# A minibinder against bacterial phosphoglycerate kinase, swap by swap

The starting design is a 63-residue minibinder with two short strands and two helices. It lays its second helix across the target, a bacterial phosphoglycerate kinase sequence that may represent a single domain, while its strands meet a neighbouring target loop.

Target sequence: MGLDMYACTLREPPAAPVDFEVEEATELHYWRKHPNLHGWMEQLYRQKGGNDAKFNCANLQLTADDLDRLETAIRNRTLPPTDGFFFGLSDGSEVTDDLAFVAKARAALAAGLAVFYTPWW

Starting binder: FELRNDGGTLSRAEYLETVAQHRKARRYYDANRGRMSAYERTRFERAFEDYREFEAFVARQLQ

Computed backbone of the complex, before any changes:
């Protein structure tokens, strides 16, 4: 029960920044029940024009600029406080893992892959 | 009727919506599983596992 959070790579950039379809991808990172990270991703999803009312099973591309902004939020501890019945709790212990994700995602972009986030809850 | 956990509450309307989304996902999976990639199948199968855990939670709450 609850929020599964995936970051994955694609060999080709998606057709749109949000709400694109994915048939095959390689998993890059996984979080379980990290609502404050999910909330940051949802704000970005909405800023990019995401159409899924719940931001559930939808896809969000992450660019290098997005990762720079995410790293700043992680390091400054300004991920938006977020709650939900399915989401669990963020307790601050996630920072090292979140930064490891950012490093992996940057490496994937540098290698010519695209990166996307998708929550399943 | 209202469900509660440490993350908050789920109203009756939200519960019914959760059930409807699961049934839609199950119908789609049943119709398409022979043509799904490993990536797609894994996502649906994890979601179905999570739904079974949710049903168990609901059953405990309604005792």
């Amino acid at each position: 029960m609850g929020l599964d959070m995936y970051a994955c790579t694609l060999r080709e950039p998606p057709a749109a920044p949000v709400d694109f379809e994915v048939e095959e991808a390689t998993e890059l990172h996984y979080w379980r029940k990290h609502p404050n990270l999910h909330g940051w991703m949802e704000q970005l999803y909405r800023q990019k024009g995401g159409n899924d009312a719940k931001f559930n099973c939808a896809n969000l591309q992450l660019t290098a600029d997005d990762l720079d902004r995410l790293e700043t939020a992680i390091r400054n501890r300004t991920l938006p406080p977020t709650d939900g019945f399915f989401f669990g709790l963020s307790d601050g212990s996630e920072v090292t893992d979140d930064l490891a994700f950012v490093a992996k995602a940057r490496a994937a972009l540098a290698a010519g892959l695209a990166v996307f986030y998708t929550p399943w809850w | 009727f209202e469900l509660r956990n440490d993350g908050g509450t789920l109203s009756r309307a939200e519960y019914l919506e959760t059930v409807a989304q699961h049934r839609k996902a199950r119908r789609y999976y049943d119709a398409n599983r022979g043509r799904m990639s490993a990536y797609e199948r894994t996502r649906f199968e994890r979601a179905f596992e999570d739904y079974r855990e949710f049903e168990a939670f609901v059953a405990r709450q309604l005792q």

At one end of the interface, binder Leu3, Asn5, Leu10, Phe54 and Phe57 gather around a hydrophobic patch formed by target Met1, Phe85 and Phe86. In the middle, binder Arg43, Phe44, Arg46, Ala47 and Asp50 face target strands carrying both aromatic and charged side chains. At the other end, binder Ser37, Tyr39 and Glu40 meet the target loop from Val22 to Ala25.

Every structure here, and every gain, loss or tie in binding, is computed rather than measured. Each step edits the best design so far, called the parent, and all swaps are in the binder.

## The binder's strands and the target's aromatic residues

Step 1 combines p.Leu3Ala in the first strand with p.Phe44Ala in the second helix, and the complex shows greatly impaired predicted binding. In the parent, Leu3 rests against target Phe85 and Phe44 against target Trp120. With both cut to methyl groups, the binder cannot be placed reliably. Lost hydrophobic contact is a plausible cause, though neither swap is tested alone.

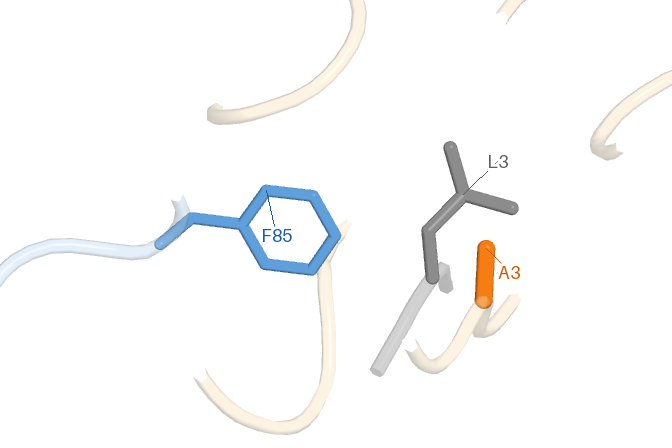
The p.Leu3Ala swap beside target Phe85, with the old side chain gray, the new one orange and the target blue. These views use one predicted model apiece and draw its polar contacts as dashes; the discussion ignores those that don't recur across predictions.

Engineered into the parent in step 2, p.Leu10Phe and p.Glu17Arg are predicted to loosen binding. Leu10, in the second strand, lies against target Phe85 and Phe86, while Glu17, in the first helix, forms a salt bridge with target Lys54. There is no trustworthy new arrangement to inspect, but the larger ring may crowd the patch, and arginine would face a like charge.

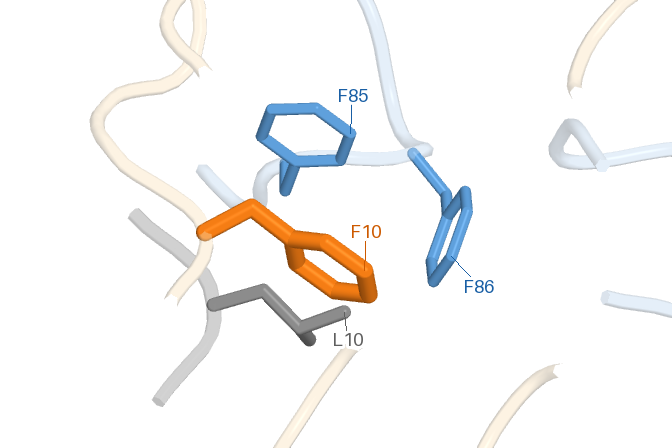
The p.Leu10Phe swap with target Phe85 and Phe86.

As for p.Leu10Pro in step 3, the binder ends up binding far worse in the prediction, and its position is uncertain. Proline removes the leucine side chain that meets target Phe85 and Phe86. It also lacks a backbone NH and restricts backbone rotation, so it may distort the strand itself.

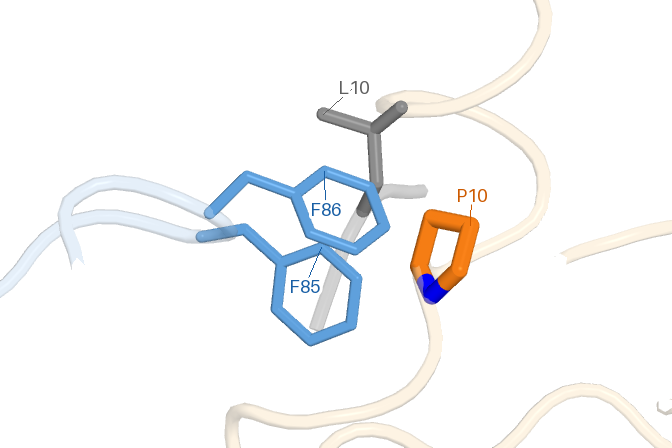
The p.Leu10Pro swap beside target Phe85 and Phe86.

## The target's Asp4 region and Phe85 loop

Following p.Arg46His in the second helix, the step 4 complex shows essentially unchanged predicted binding, and the parent stays. Arginine makes a salt bridge to target Asp4 and a hydrogen bond to target Tyr30, whereas histidine only grazes target Tyr6. Those polar bonds apparently add little net benefit in this parent, perhaps because forming them means giving up bonds to water.

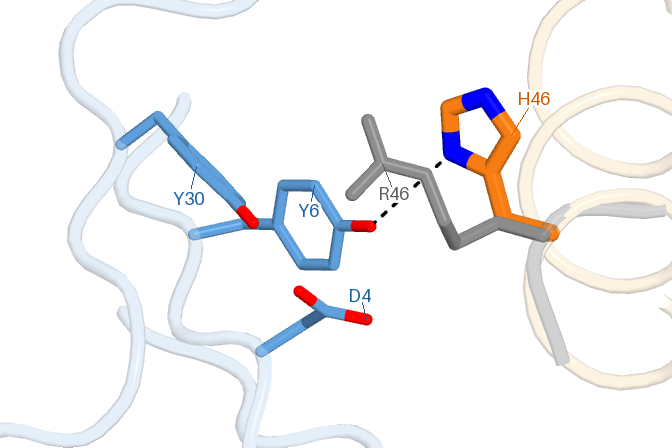
The p.Arg46His swap among target Asp4, Tyr6 and Tyr30.

Introduced into the second strand in step 5, p.Gly8His roughly preserves modelled binding and is not kept. Glycine hardly reaches target Phe85, while histidine lies along target Asp83, Gly84 and Phe85. However, binder Phe54 loses contact with target Phe85, and binder Tyr39 with target Glu23, which may offset the added surface.

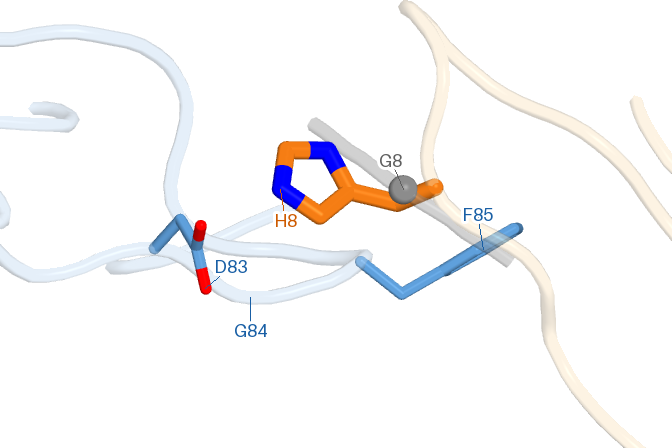
The p.Gly8His swap with target Asp83, Gly84 and Phe85.

With p.Gly8Tyr and p.Leu10Phe in step 6, the binder is expected to bind far worse. No dependable placement emerges. Both positions face target Phe85 in the parent, so adding large rings may overfill that space. Both pairs containing p.Leu10Phe have now fared poorly, which casts suspicion on it without isolating it.

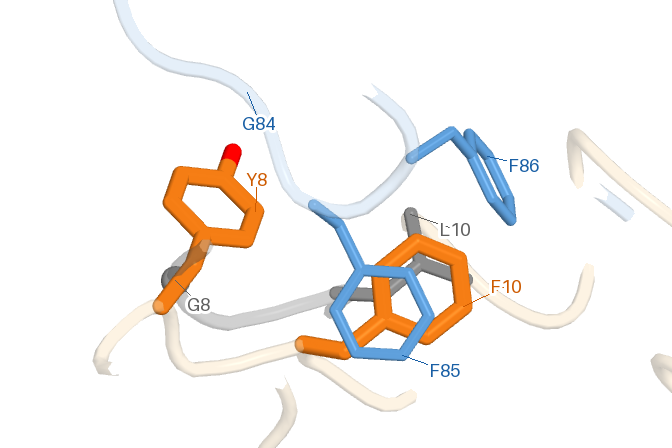
The p.Leu10Phe and p.Gly8Tyr swaps beside target Gly84, Phe85 and Phe86.

Following p.Asn5Asp and p.Arg46Tyr in step 7, computed binding is severely impaired, and the geometry of the complex is unresolved. Asn5, in the first strand, touches target Phe85 and hydrogen-bonds to its backbone. Aspartate has a similar shape but cannot donate a hydrogen bond, and it brings charge to a hydrophobic patch. Tyrosine cannot replace the Arg46 salt bridge, though histidine suggests that loss is tolerable here. The new charge or the tyrosine's bulk could be responsible.

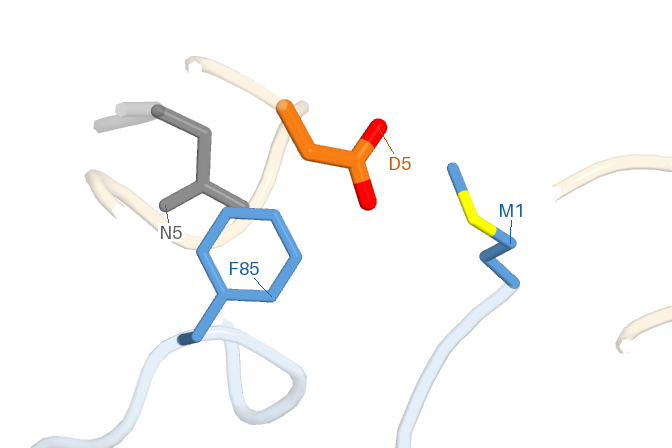
The p.Asn5Asp swap with target Met1 and Phe85.

Engineered into the parent in step 8, p.Gly8Asn tightens predicted binding. Where glycine offered almost no contact, asparagine sits against target Gly84 and Phe85 and hydrogen-bonds to the Gly84 backbone. Binder Asn5 also gains contact with target Met1, and binder Ser37 a hydrogen bond to target Glu24, although binder Tyr39 lets go of target Glu23. Since histidine added surface without a benefit, a compact amide able to bond to the backbone seems the better match. This design becomes the parent.

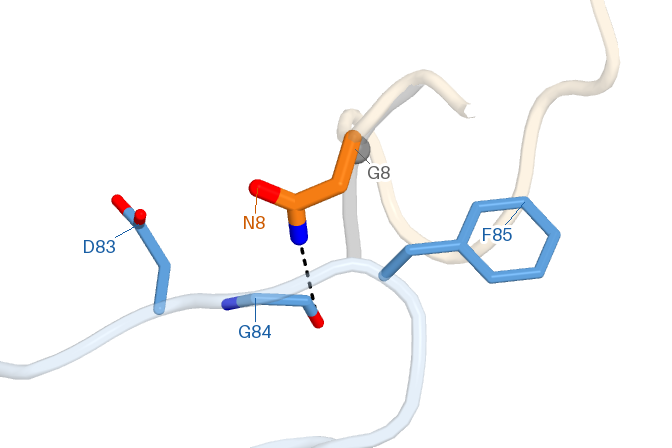
The p.Gly8Asn swap beside target Asp83, Gly84 and Phe85.

## Along the binder's second helix

As for p.Glu17Gln with p.Phe54Lys in step 9, the binder ends up with weaker predicted binding. Gln17 only brushes target Lys54, so that salt bridge is gone. The binder's new Lys54 still reaches target Met1 and Phe86, presumably through its hydrocarbon stem, but misses Phe85. Binder Asp50 also trades its salt bridge to target Arg32 for a hydrogen bond to the target Gly2 backbone. Either swap could account for the decline.

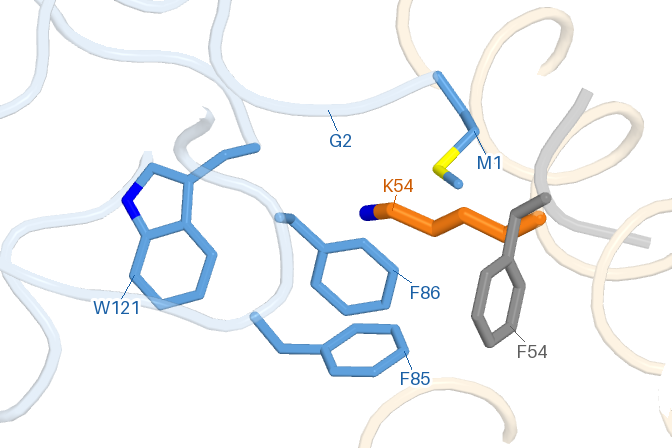
The p.Phe54Lys swap among target Met1, Gly2, Phe85, Phe86 and Trp121.

After p.Leu10Tyr and p.Phe54Leu in step 10, the complex shows much poorer modelled binding, with no reliable structure. Both original side chains contact target Phe85 and Phe86, and Phe54 also meets target Met1. Moving the aromatic ring from helix to strand may crowd one site while leaving a gap at the other.

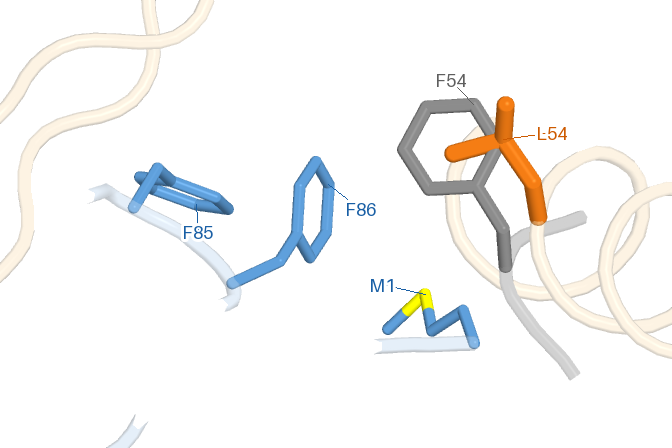
The p.Phe54Leu swap with target Met1, Phe85 and Phe86.

Placed early in the second helix in step 11, p.Glu40Ser leaves predicted binding about the same and is not carried forward. Glutamate leans on target Glu23, while serine only skims Val22 and Glu23. Elsewhere, binder Phe44 picks up contact with target Trp120. The long acidic side chain at position 40 appears dispensable.

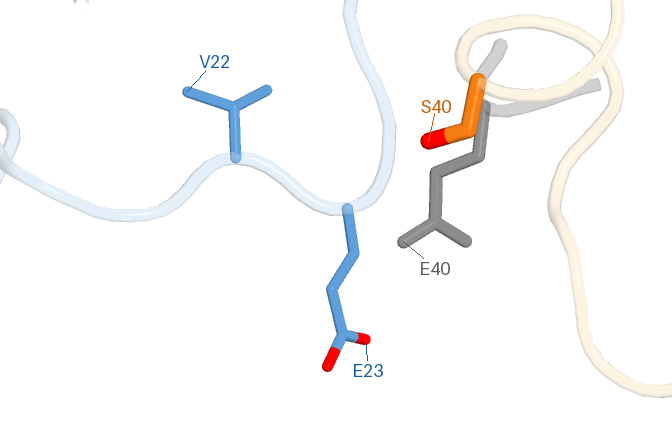
The p.Glu40Ser swap beside target Val22 and Glu23.

With p.Asp6Asn and p.Asp50Asn in step 12, the binder ends up binding far better in the prediction. Position 6, in the loop between the strands, has only marginal contact with target Gly88 before and after. Asp50, in the second helix, forms a salt bridge with target Arg32 but also sits near the negative target Asp4. Asn50 hydrogen-bonds to both and to the target Gly2 backbone, while keeping contact with target Met1. Binder Tyr39 also regains target Glu23.

A likely explanation is that the neutral amide removes repulsion and can partner both charges. The contacts point to position 50, but the swaps come together, so a contribution from position 6 remains possible. Both join Asn8 in the new parent.

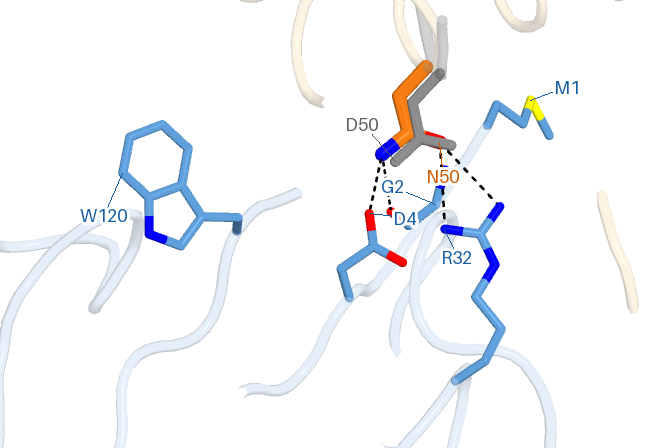
The p.Asp50Asn swap among target Met1, Gly2, Asp4, Arg32 and Trp120.

## The target's acidic loop and hydrophobic patch

Following p.Ser37Lys, in the loop before the second helix, the step 13 complex shows sharply impaired predicted binding. Serine hydrogen-bonds to the backbone of target Glu23 and nestles against Glu24. Lysine scarcely engages either, and binder Tyr39 and Glu40 lose contacts with the same loop. New contacts from binder Arg46 to target Tyr6 and Tyr30 do not compensate. A close backbone fit seems to matter more here than a complementary charge.

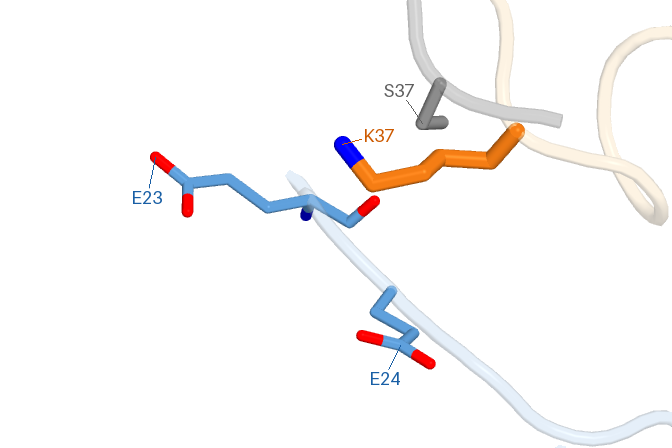
The p.Ser37Lys swap with target Glu23 and Glu24.

Engineered into the parent in step 14, p.Phe54Tyr greatly loosens computed binding. Phenylalanine sits among target Met1, Phe85 and Phe86, and adding just a hydroxyl leaves the binder without a credible placement. The rigid ring may force that hydroxyl somewhere with no room or bonding partner, whereas the flexible lysine of step 9 could adjust and remain docked.

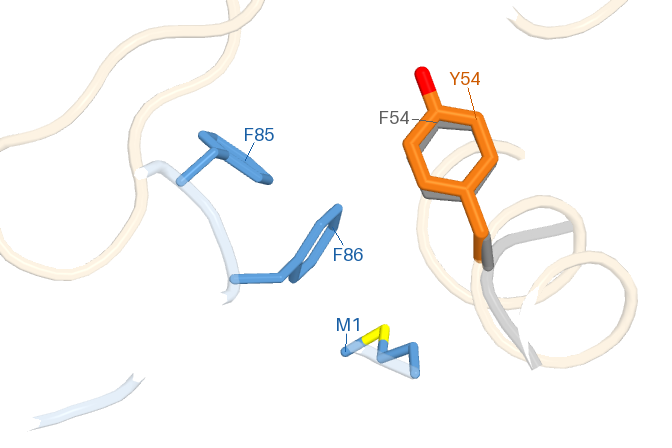
The p.Phe54Tyr swap among target Met1, Phe85 and Phe86.

As for p.Leu3Phe with p.Tyr39Phe in step 15, the binder is expected to bind worse. Position 3 keeps its contact with target Phe85. Phe39, however, leaves the target's Val22 to Ala25 loop for Tyr6, Cys8 and Glu27 on the target strands, and binder Ser37 and Glu40 lose their hold on that loop too. The tyrosine hydroxyl may favor the more exposed position by the loop, although Phe3 could also contribute to the shift.

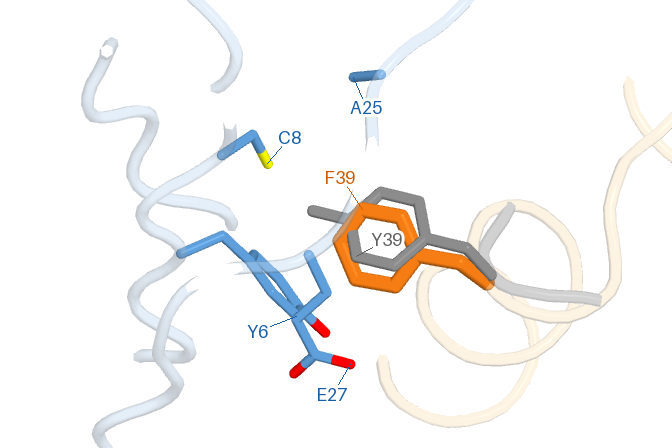
The p.Tyr39Phe swap, with the old binder laid onto the new pose, beside target Tyr6, Cys8, Ala25 and Glu27.

## The polar centre and the binder's first helix

Following p.Arg46Leu in step 16, the complex shows impaired predicted binding. In this parent, arginine touches target Asp4 and forms a salt bridge with it, despite lying near the positive target Arg32. Leucine makes only glancing contact with target Tyr6. Histidine lost the same bridge without a penalty, so the site may simply prefer a polar residue, or the bridge may matter more now that Asn50 is present.

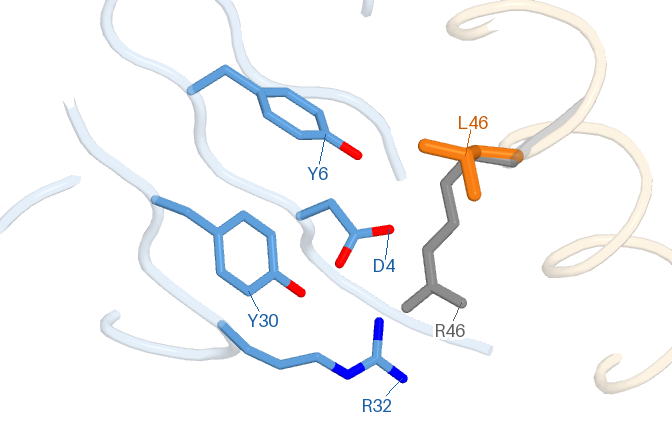
The p.Arg46Leu swap among target Asp4, Tyr6, Tyr30 and Arg32.

Built into the first helix in step 17, p.Thr18Leu loosens modelled binding. Threonine is at the fringe of target Phe86, while leucine settles against the ring. That looks favorable, so the contacts do not explain the result.

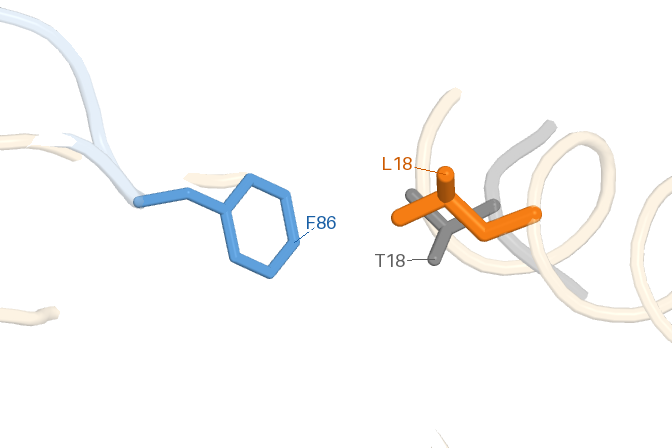
The p.Thr18Leu swap beside target Phe86.

## What this target wants from a binder

The best design overall comes from step 12 and carries p.Asp6Asn, p.Gly8Asn and p.Asp50Asn. Its predicted binding is far better than that of the starting design, and its interface is modelled with confidence.

Final binder: FELRNNGNTLSRAEYLETVAQHRKARRYYDANRGRMSAYERTRFERAFENYREFEAFVARQLQ

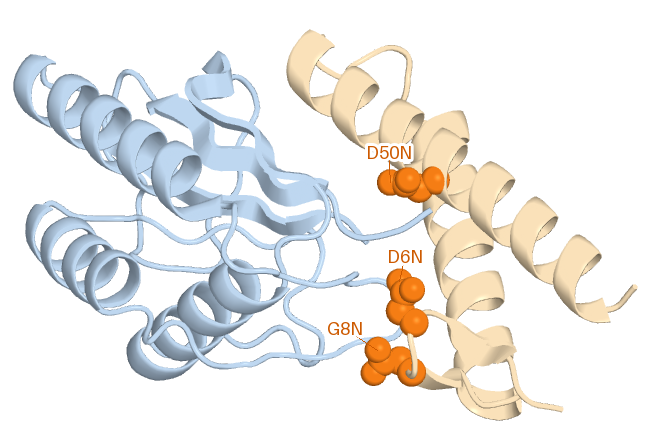
The whole final complex, with the target pale blue, the binder pale orange and the side chains that differ from the start as orange spheres.

Around target Met1, Phe85 and Phe86, the predictions favor a closely fitted hydrophobic surface, supplied by binder Leu3, Leu10, Phe54 and Phe57. Small amides suit its edge. Binder Asn5 bonds to the target Phe85 backbone, and Asn8 lies against target Gly84 and Phe85, although its own backbone hydrogen bond is absent from the final model.

In the centre, they favor neutral Asn50 between target Asp4 and Arg32, tested only alongside Asn6. Around it, binder Arg43, Arg46 and Glu53 pair with target Glu27, Asp4 and Arg32 respectively, while binder Arg43 and Ala47 cover target Trp120. Off to the side, binder Glu17 pairs with target Lys54. At the acidic loop, the favored arrangement has small, hydrogen-bonding Ser37 and aromatic Tyr39, with some freedom at binder position 40.

The predictions argue against proline at binder position 10, lysine at 37, tyrosine at 54 and leucine at 18 or 46. Larger rings at position 10 also look risky, though they appear only in paired swaps. Overall, they favor keeping the hydrophobic fit intact and surrounding it with compact polar side chains that can reach the target's backbone.